# Mutations in a nanobody designed against a Corynebacterium sortase

Target sortase sequence: MRRVTAILLIPALLLAACGKKEQDDVSAPAPETSISTSTTATPTPTKMENQSPPPATVGGFEMDGPAPVVGAQFASMPYELPLNPAGPQESMVRWVEGWGQNPSTVEQGTMYVLGHAWGQQKLVFNSISEVVTAAVNLNEPPQQVPAASGGTVGRYASDVLNGSRITMKDAAGNERVWIVDNAWLVDKYDAIEDAELMNENDKGRIILIACSVSGTQDLGYNVIVSGHLA

Starting nanobody (VHH) sequence: EVQLVESGGGLVQPGGSLRLSCAASGFTFSDYTMAWFRQAPGKEREFVAESDPGGSLRYGASVVGRFTMSRDDSKNTVYLQMNSLRAEDTAVYYCAAVLSSFGLVALIYWGQGTLVTVSS

Here is the predicted structure of the unmutated complex.
Amino acid sequence: MRRVTAILLIPALLLAACGKKEQDDVSAPAPETSISTSTTATPTPTKMENQSPPPATVGGFEMDGPAPVVGAQFASMPYELPLNPAGPQESMVRWVEGWGQNPSTVEQGTMYVLGHAWGQQKLVFNSISEVVTAAVNLNEPPQQVPAASGGTVGRYASDVLNGSRITMKDAAGNERVWIVDNAWLVDKYDAIEDAELMNENDKGRIILIACSVSGTQDLGYNVIVSGHLA
Amino acid sequence: EVQLVESGGGLVQPGGSLRLSCAASGFTFSDYTMAWFRQAPGKEREFVAESDPGGSLRYGASVVGRFTMSRDDSKNTVYLQMNSLRAEDTAVYYCAAVLSSFGLVALIYWGQGTLVTVSS
Repeated sequence: MRRVTAILLIPALLLAACGKKEQDDVSAPAPETSISTSTTATPTPTKMENQSPPPATVGGFEMDGPAPVVGAQFASMPYELPLNPAGPQESMVRWVEGWGQNPSTVEQGTMYVLGHAWGQQKLVFNSISEVVTAAVNLNEPPQQVPAASGGTVGRYASDVLNGSRITMKDAAGNERVWIVDNAWLVDKYDAIEDAELMNENDKGRIILIACSVSGTQDLGYNVIVSGHLA
Repeated sequence: EVQLVESGGGLVQPGGSLRLSCAASGFTFSDYTMAWFRQAPGKEREFVAESDPGGSLRYGASVVGRFTMSRDDSKNTVYLQMNSLRAEDTAVYYCAAVLSSFGLVALIYWGQGTLVTVSS
């Protein structure tokens, strides 16, 4: 009997679901009012310097440009493995409580937002998955970038979405906008080593995560979109 | 306790075939992605094949069309049928059980590996 201990990277694990079939593809309507992140001891920023209040933690989500996301909603999800954003999968994206920032605190670091993509159904992040995957050449060697544990990890970057605007807007009309500045594919077995992806301290950054598909097949990559507050 | 036990490795001539098995225990097999990796001397571990809980298959580019993975949830076993073997397929082959619902690795359990040598 041999055990290889692969559990050491607990706070930095990423999951993207690309399945057609499982308990996780159930679009159970659970528009949940997430409990706030009560245990984070982050100092309250000075409110006198802000021109408008940040958005609430639920609301409408959209992205313009060549991979549009329209008619979507955002809400939270817990940081519990396996990470699987609850439905409805065609219209819900989820920021992760306990991993990085929320829509109200994103000036302090990175906010991670997960959404499903799948080849035969049009799910919330299909546009992102399809456009970014088509913009790279998986038949060529990947670009080597710094790995979190030292050395390098391979990925396929594209500027195809640069300049797209991501908007989160709550029911009161409070909003935040990010401008996309990068997109890439990283092998799902390597994503935890991608130092740029895993950097929670990049102030004002949003990261969108989906799986890559071709037709109806999961290609084994996470599709990453990076943007910073406008 | 999680156990993954590979078998079926050995010496084979180029162009030949070999079938690997991996018997698993200690976890709910049907919830895991099962995968094969390999590591040749002096090289990094390379992805070979996987089967997710829904039965979808994915193969590494160097083996697609030559290797076939299958999964038998009733026996908690995965197989790798390796055909048209080449010298560059020489490696230690590892079975892995991968907890993932989003396609990314949350946790991997590894077997001990089984050596495949392709040589004249």

Residues are numbered sequentially along each chain, rather than by an antibody scheme. All structures were computed, and every effect on binding is a prediction drawn from them, not a measurement.

The starting nanobody contacted two main regions of the target. At the helical residues K188 and Y189, binder F37, F47 and V98 packed against the tyrosine, while E50 of CDR2 hydrogen-bonded to it and formed a salt bridge with the lysine. In the other region, F102 of CDR3 lay against target L83, N84, P85, L114, G115 and H116. Each round mutated the best design so far, called the template, and was judged against it.

## Round 1: S56I/F102Y

The binder bearing S56I/F102Y was predicted to outperform the starting design. Position 56, in CDR2, made no steady target contact as either serine or isoleucine. In CDR3, Y102 kept the phenylalanine's packing on target L114, G115 and H116 but exchanged L83, N84 and P85 for M77. As the pose shifted, binder G103 gained a backbone hydrogen bond to target N222 and V105 packed on K188, while S101 left P82.

Tyrosine retains the aromatic ring and adds a hydroxyl, which may suit this partly polar surface, although neither mutation was tested alone. The double mutant became the template.

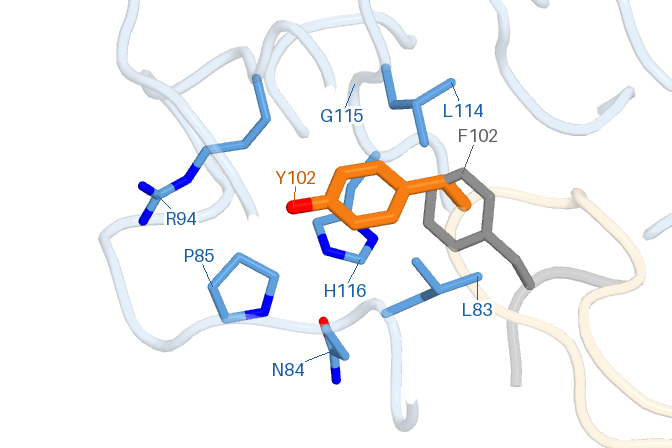
F102Y is shown with target L83, N84, P85, L114, G115 and H116, with the old side chain in gray, the new one in orange and target residues in blue. Dashes in these pictures mark polar contacts in a single prediction; the text goes by what most predictions agree on, which may be fewer bonds.

## Round 2: E50Y/Y102R

The predicted effect of E50Y/Y102R on binding was a large reduction. No reliable pose emerged, so the new contacts could not be assessed. E50Y removed the carboxylate that paired with target K188 and hydrogen-bonded to Y189, while Y102R replaced the ring against M77 and L114 with a flexible, positive side chain. Either could have been responsible, and both were discarded.

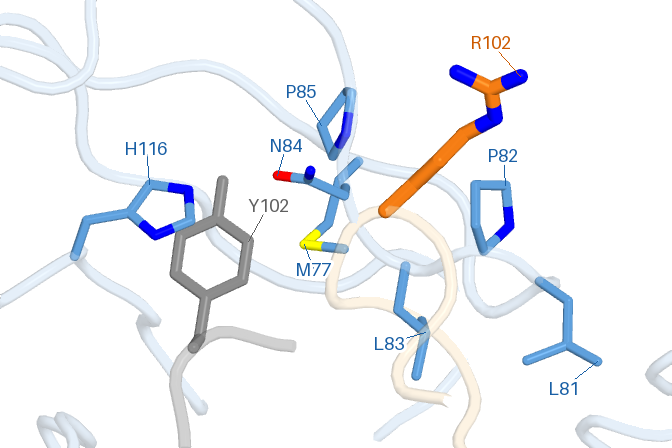
Y102R is shown near target M77, L83 and H116, with the variant laid onto the template's pose.

## Round 3: R58Y/S101N

The R58Y/S101N variant's modelled binding fell far below the template's, and its placement on the target was uncertain. In the template, R58 of CDR2 formed a salt bridge with target D187 and packed on G220, and S101 of CDR3 lay against L83, hydrogen-bonding to its backbone. Tyrosine could not supply that salt bridge, and asparagine may have been too large so near the target backbone. The effects were not separated, and the template was retained.

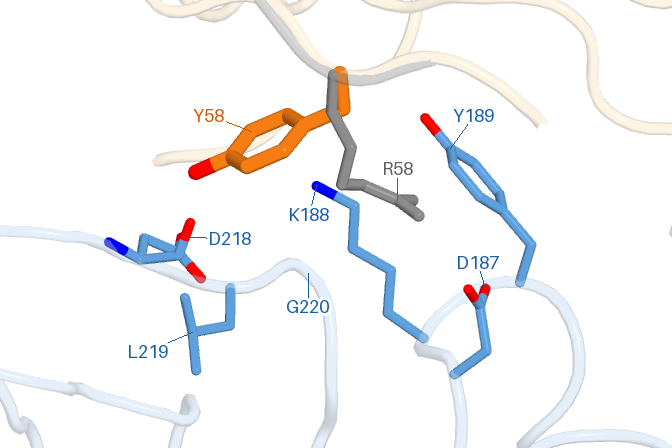
R58Y is shown near target D187, K188 and G220, with the variant laid onto the template's pose.

## Round 4: V98Y/Y102F

V98Y/Y102F was classified, by prediction, as strongly affinity-reducing, and it gave no dependable pose. Y102F restored a residue that the starting design had accommodated, so suspicion fell more on V98Y. This CDR3 valine packed on target Y189, where a much larger ring may not have fitted, but the mutation was not isolated. Neither change was kept.

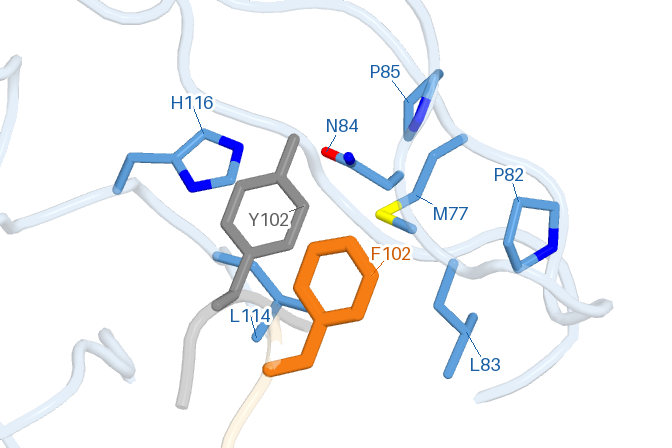
Y102F is shown near target M77, L114 and H116, with the variant laid onto the template's pose.

## Round 5: Y102H/A106G

Y102H/A106G was expected to make the binder inferior to the template. H102 packed only on target H116, giving up M77, L114 and G115. Nearby in CDR3, A106 had grazed target L14, L81 and L83, whereas glycine grazed only L81. The pose moved, and binder S101 lost its hydrogen bond and packing with L83. A smaller, more polar ring and a more flexible backbone may both have loosened the loop. The template was unchanged.

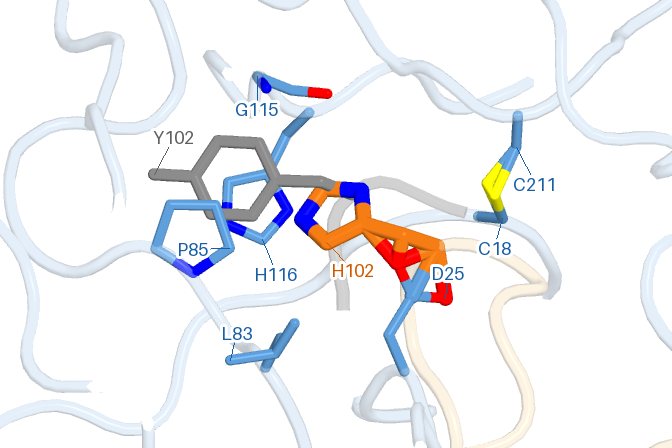
Y102H is shown with target L83, P85, G115 and H116.

## Round 6: L107T

After L107T, the computed affinity for the target was lower. L107 of CDR3 had only brushed target L81, and threonine made no steady contact. The larger losses lay elsewhere: in the shifted pose, binder V105 left K188 and Y189, and I108 left Y189. This suggested that the leucine helped position its neighbors on the target helix, and it was retained.

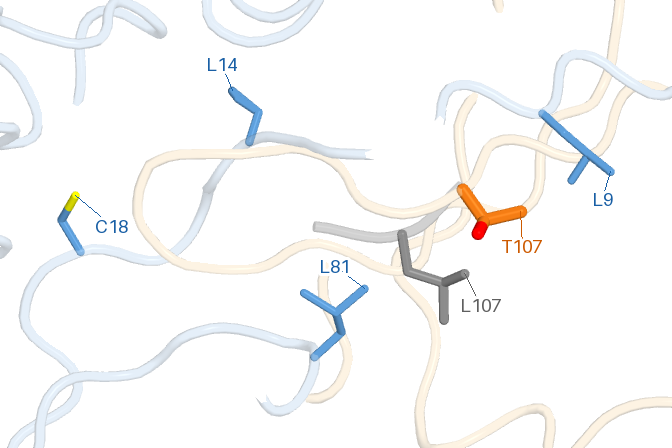
L107T is shown with target L9, L14, C18 and L81.

## Round 7: Y102K

The binder bearing Y102K was predicted to underperform the template by a wide margin. It adopted a different pose, in which the lysine made only glancing contact with target P82 and L83, and the tyrosine's packing on M77, L114, G115 and H116 was gone. This single mutation supported the inference that the surface favored a broad ring over a narrow, charged chain. Y102 stayed.

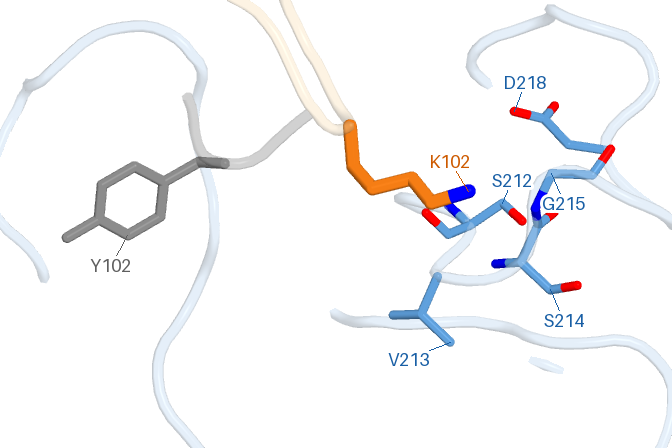
Y102K is shown with target S212, V213, S214 and D218, with the old binder laid onto the new pose.

## Round 8: A106V

The modelled effect of A106V on binding was an improvement. The alanine's marginal contacts with target L14, L81 and L83 disappeared as the pose shifted, and valine made no steady contact in this model. The contacts therefore did not explain the gain, although a β-branched side chain may have restrained CDR3. The variant became the template.

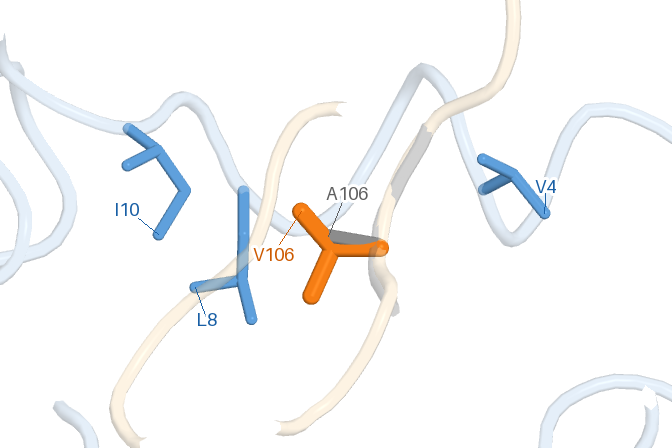
A106V is shown with target V4, L8 and I10, with the old binder laid onto the new pose.

## Round 9: S100F/V105Y

The S100F/V105Y variant's predicted binding was far poorer than the template's. S100, in CDR3, had made no steady contact, but F100 packed on target K188 and Y189. These had been the partners of binder V105, whose replacement tyrosine lay instead on L15 and I192. The pose shifted, S101 gained contact with target P82, and Y102 lost M77 and R94. The two added rings apparently rearranged the loop at the expense of existing packing. Neither was carried forward.

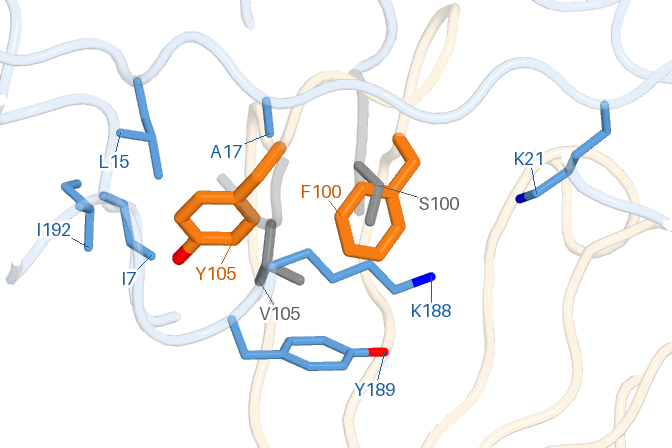
S100F and V105Y are shown with target L15, K188, Y189 and I192.

## Round 10: S100E

S100E was classified as affinity-enhancing in the prediction. Where serine had lacked a steady partner, glutamate packed on target K188 and formed a salt bridge with it. With the accompanying shift in pose, binder L104 also packed on target L114. Glutamate's length and negative charge probably suited the lysine, contacting both its aliphatic stem and its amino group. This variant became the template.

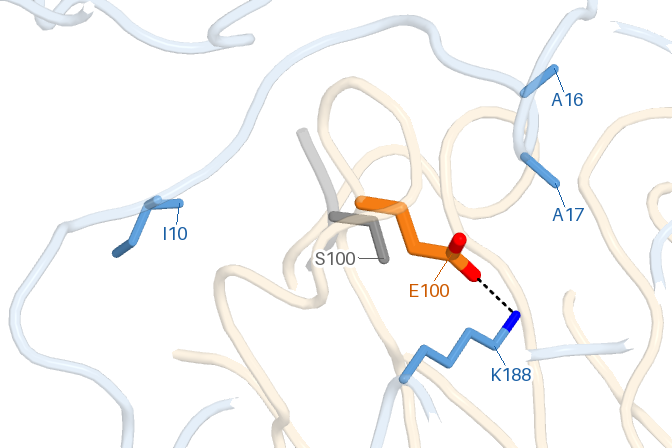
S100E is shown with target I10, A16, A17 and K188.

## Round 11: V105I/L107K

In the models, V105I/L107K made the binder inferior to the template. Isoleucine preserved the valine's packing on target K188 and Y189. L107, which in this template lightly touched target A6 and L8, became a lysine with no steady contact, and the pose shifted. These small contact changes explained little, but the result echoed L107T, where a polar residue also replaced this leucine. The pair was dropped.

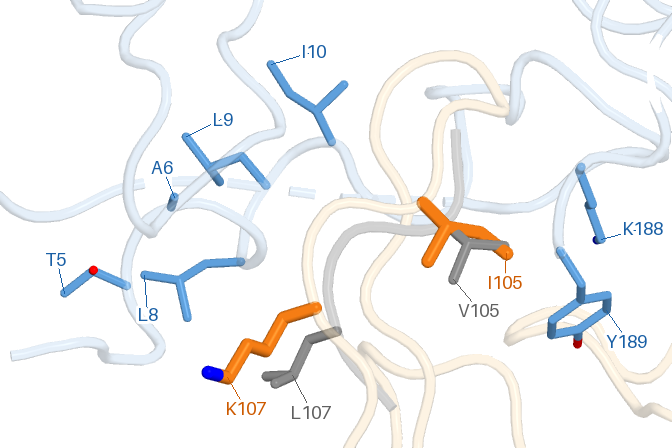
V105I and L107K are shown with target A6, L8, K188 and Y189.

## Round 12: V106L/L107K

After V106L/L107K, the predicted affinity was lower. V106 packed on target L83 in the current template, and leucine did likewise. K107 again found no steady partner, and binder E100 lost its packing on K188 as the pose moved. L107K was common to this round and the previous one, making it a plausible cause, though it was never tested alone. The template was kept.

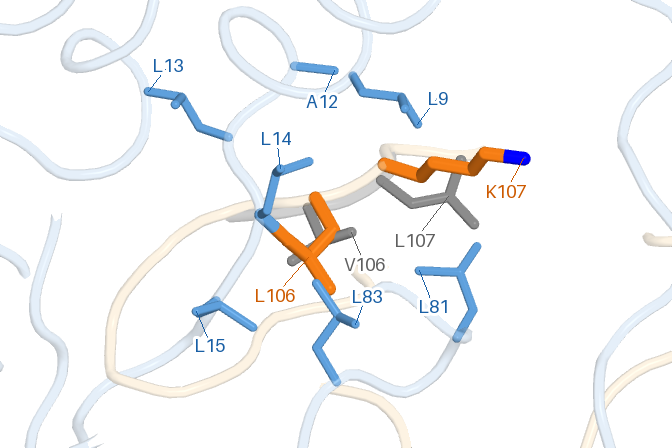
V106L and L107K are shown with target L9, L14, L81 and L83.

## Round 13: S101D

The binder bearing S101D was predicted to fall far short of the template. Aspartate kept the serine's packing and backbone hydrogen bond with target L83 and added contact with P82. In the shifted pose, binder Y102 also gained L83, and V106 gained L81. The added contacts did not account for the decline, which may have reflected the cost of shielding a carboxylate from water beside nonpolar residues. S101 was retained.

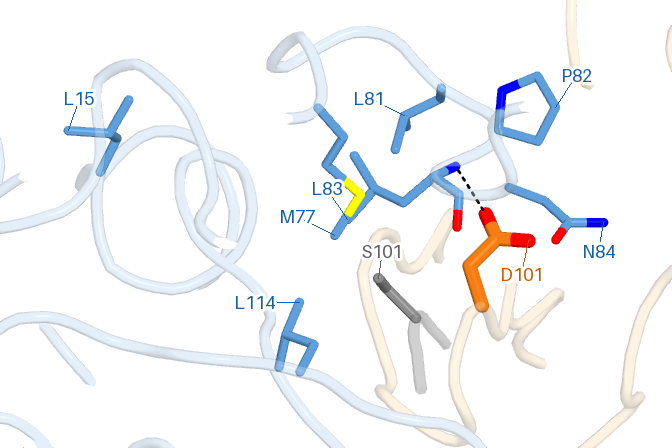
S101D is shown with target L81, P82, L83 and N84.

## Round 14: T28F/V105E

The computed effect of T28F/V105E on binding was a large reduction. Position 28, in CDR1, made no steady contact before or after. E105 abandoned the valine's packing on target K188 and Y189, formed no salt bridge with the lysine and only skimmed L81. The pose shifted, giving binder R58 a salt bridge with D187 and L104 contact with Y79, but Y102 lost M77, V106 lost L83 and I108 lost Y189. Loss of nonpolar packing at 105 was the likelier cause, though it was not isolated. Both mutations were discarded.

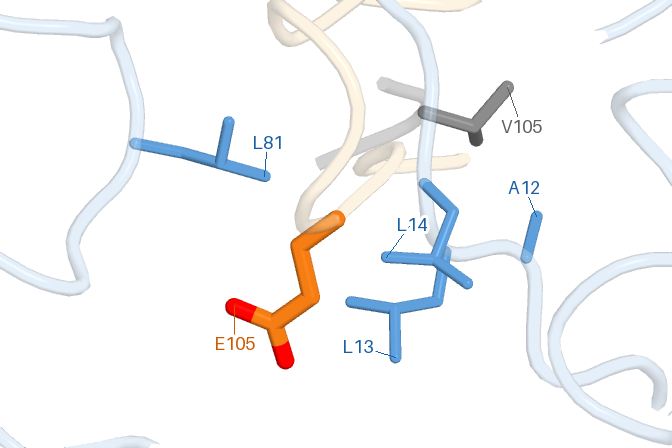
V105E is shown with target A12, L13, L14 and L81, with the old binder laid onto the new pose.

## Final design and target preferences

The best design was the round 10 variant, carrying S56I/S100E/F102Y/A106V. It was predicted to bind far better than the starting nanobody, and its interface was modelled with confidence.

Final sequence: EVQLVESGGGLVQPGGSLRLSCAASGFTFSDYTMAWFRQAPGKEREFVAESDPGGILRYGASVVGRFTMSRDDSKNTVYLQMNSLRAEDTAVYYCAAVLESYGLVVLIYWGQGTLVTVSS

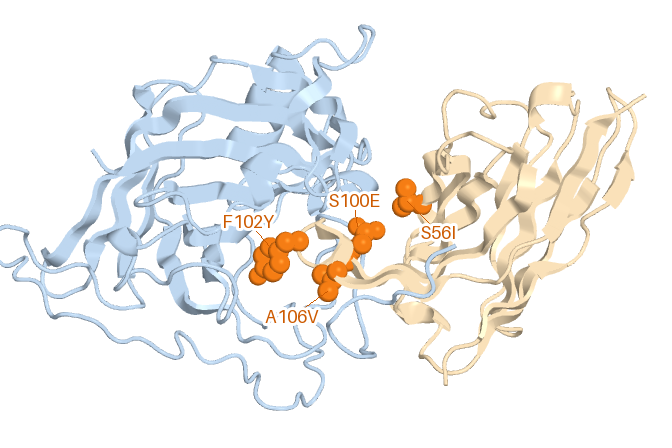
The final complex is shown with the target in pale blue, the binder in pale orange and side chains that differ from the start as orange spheres.

At the target helix, the predictions favored acidic partners for K188, supplied by binder E50 and E100, and nonpolar packing around Y189, supplied by F37, F47, V98, V105 and I108. At the second region, they favored tyrosine at binder 102, against target M77, R94, L114, G115 and H116. A small, neutral S101 hydrogen-bonded to the backbone of target L83, and V106 packed on the same residue. Binder G103 made a backbone hydrogen bond to target N222, and L104 covered W99, L114 and I209. Leucine was preferred at 107 despite little direct contact.

The predictions disfavored aspartate at 101, lysine at 102 and threonine at 107. With less certainty, because they came in pairs, they also disfavored added aromatic rings at 98, 100 or 105, glutamate at 105, lysine at 107, histidine or arginine at 102, and replacement of E50 or R58. Overall, they favored negative charge placed to reach K188, with the nonpolar packing of CDR3 left intact.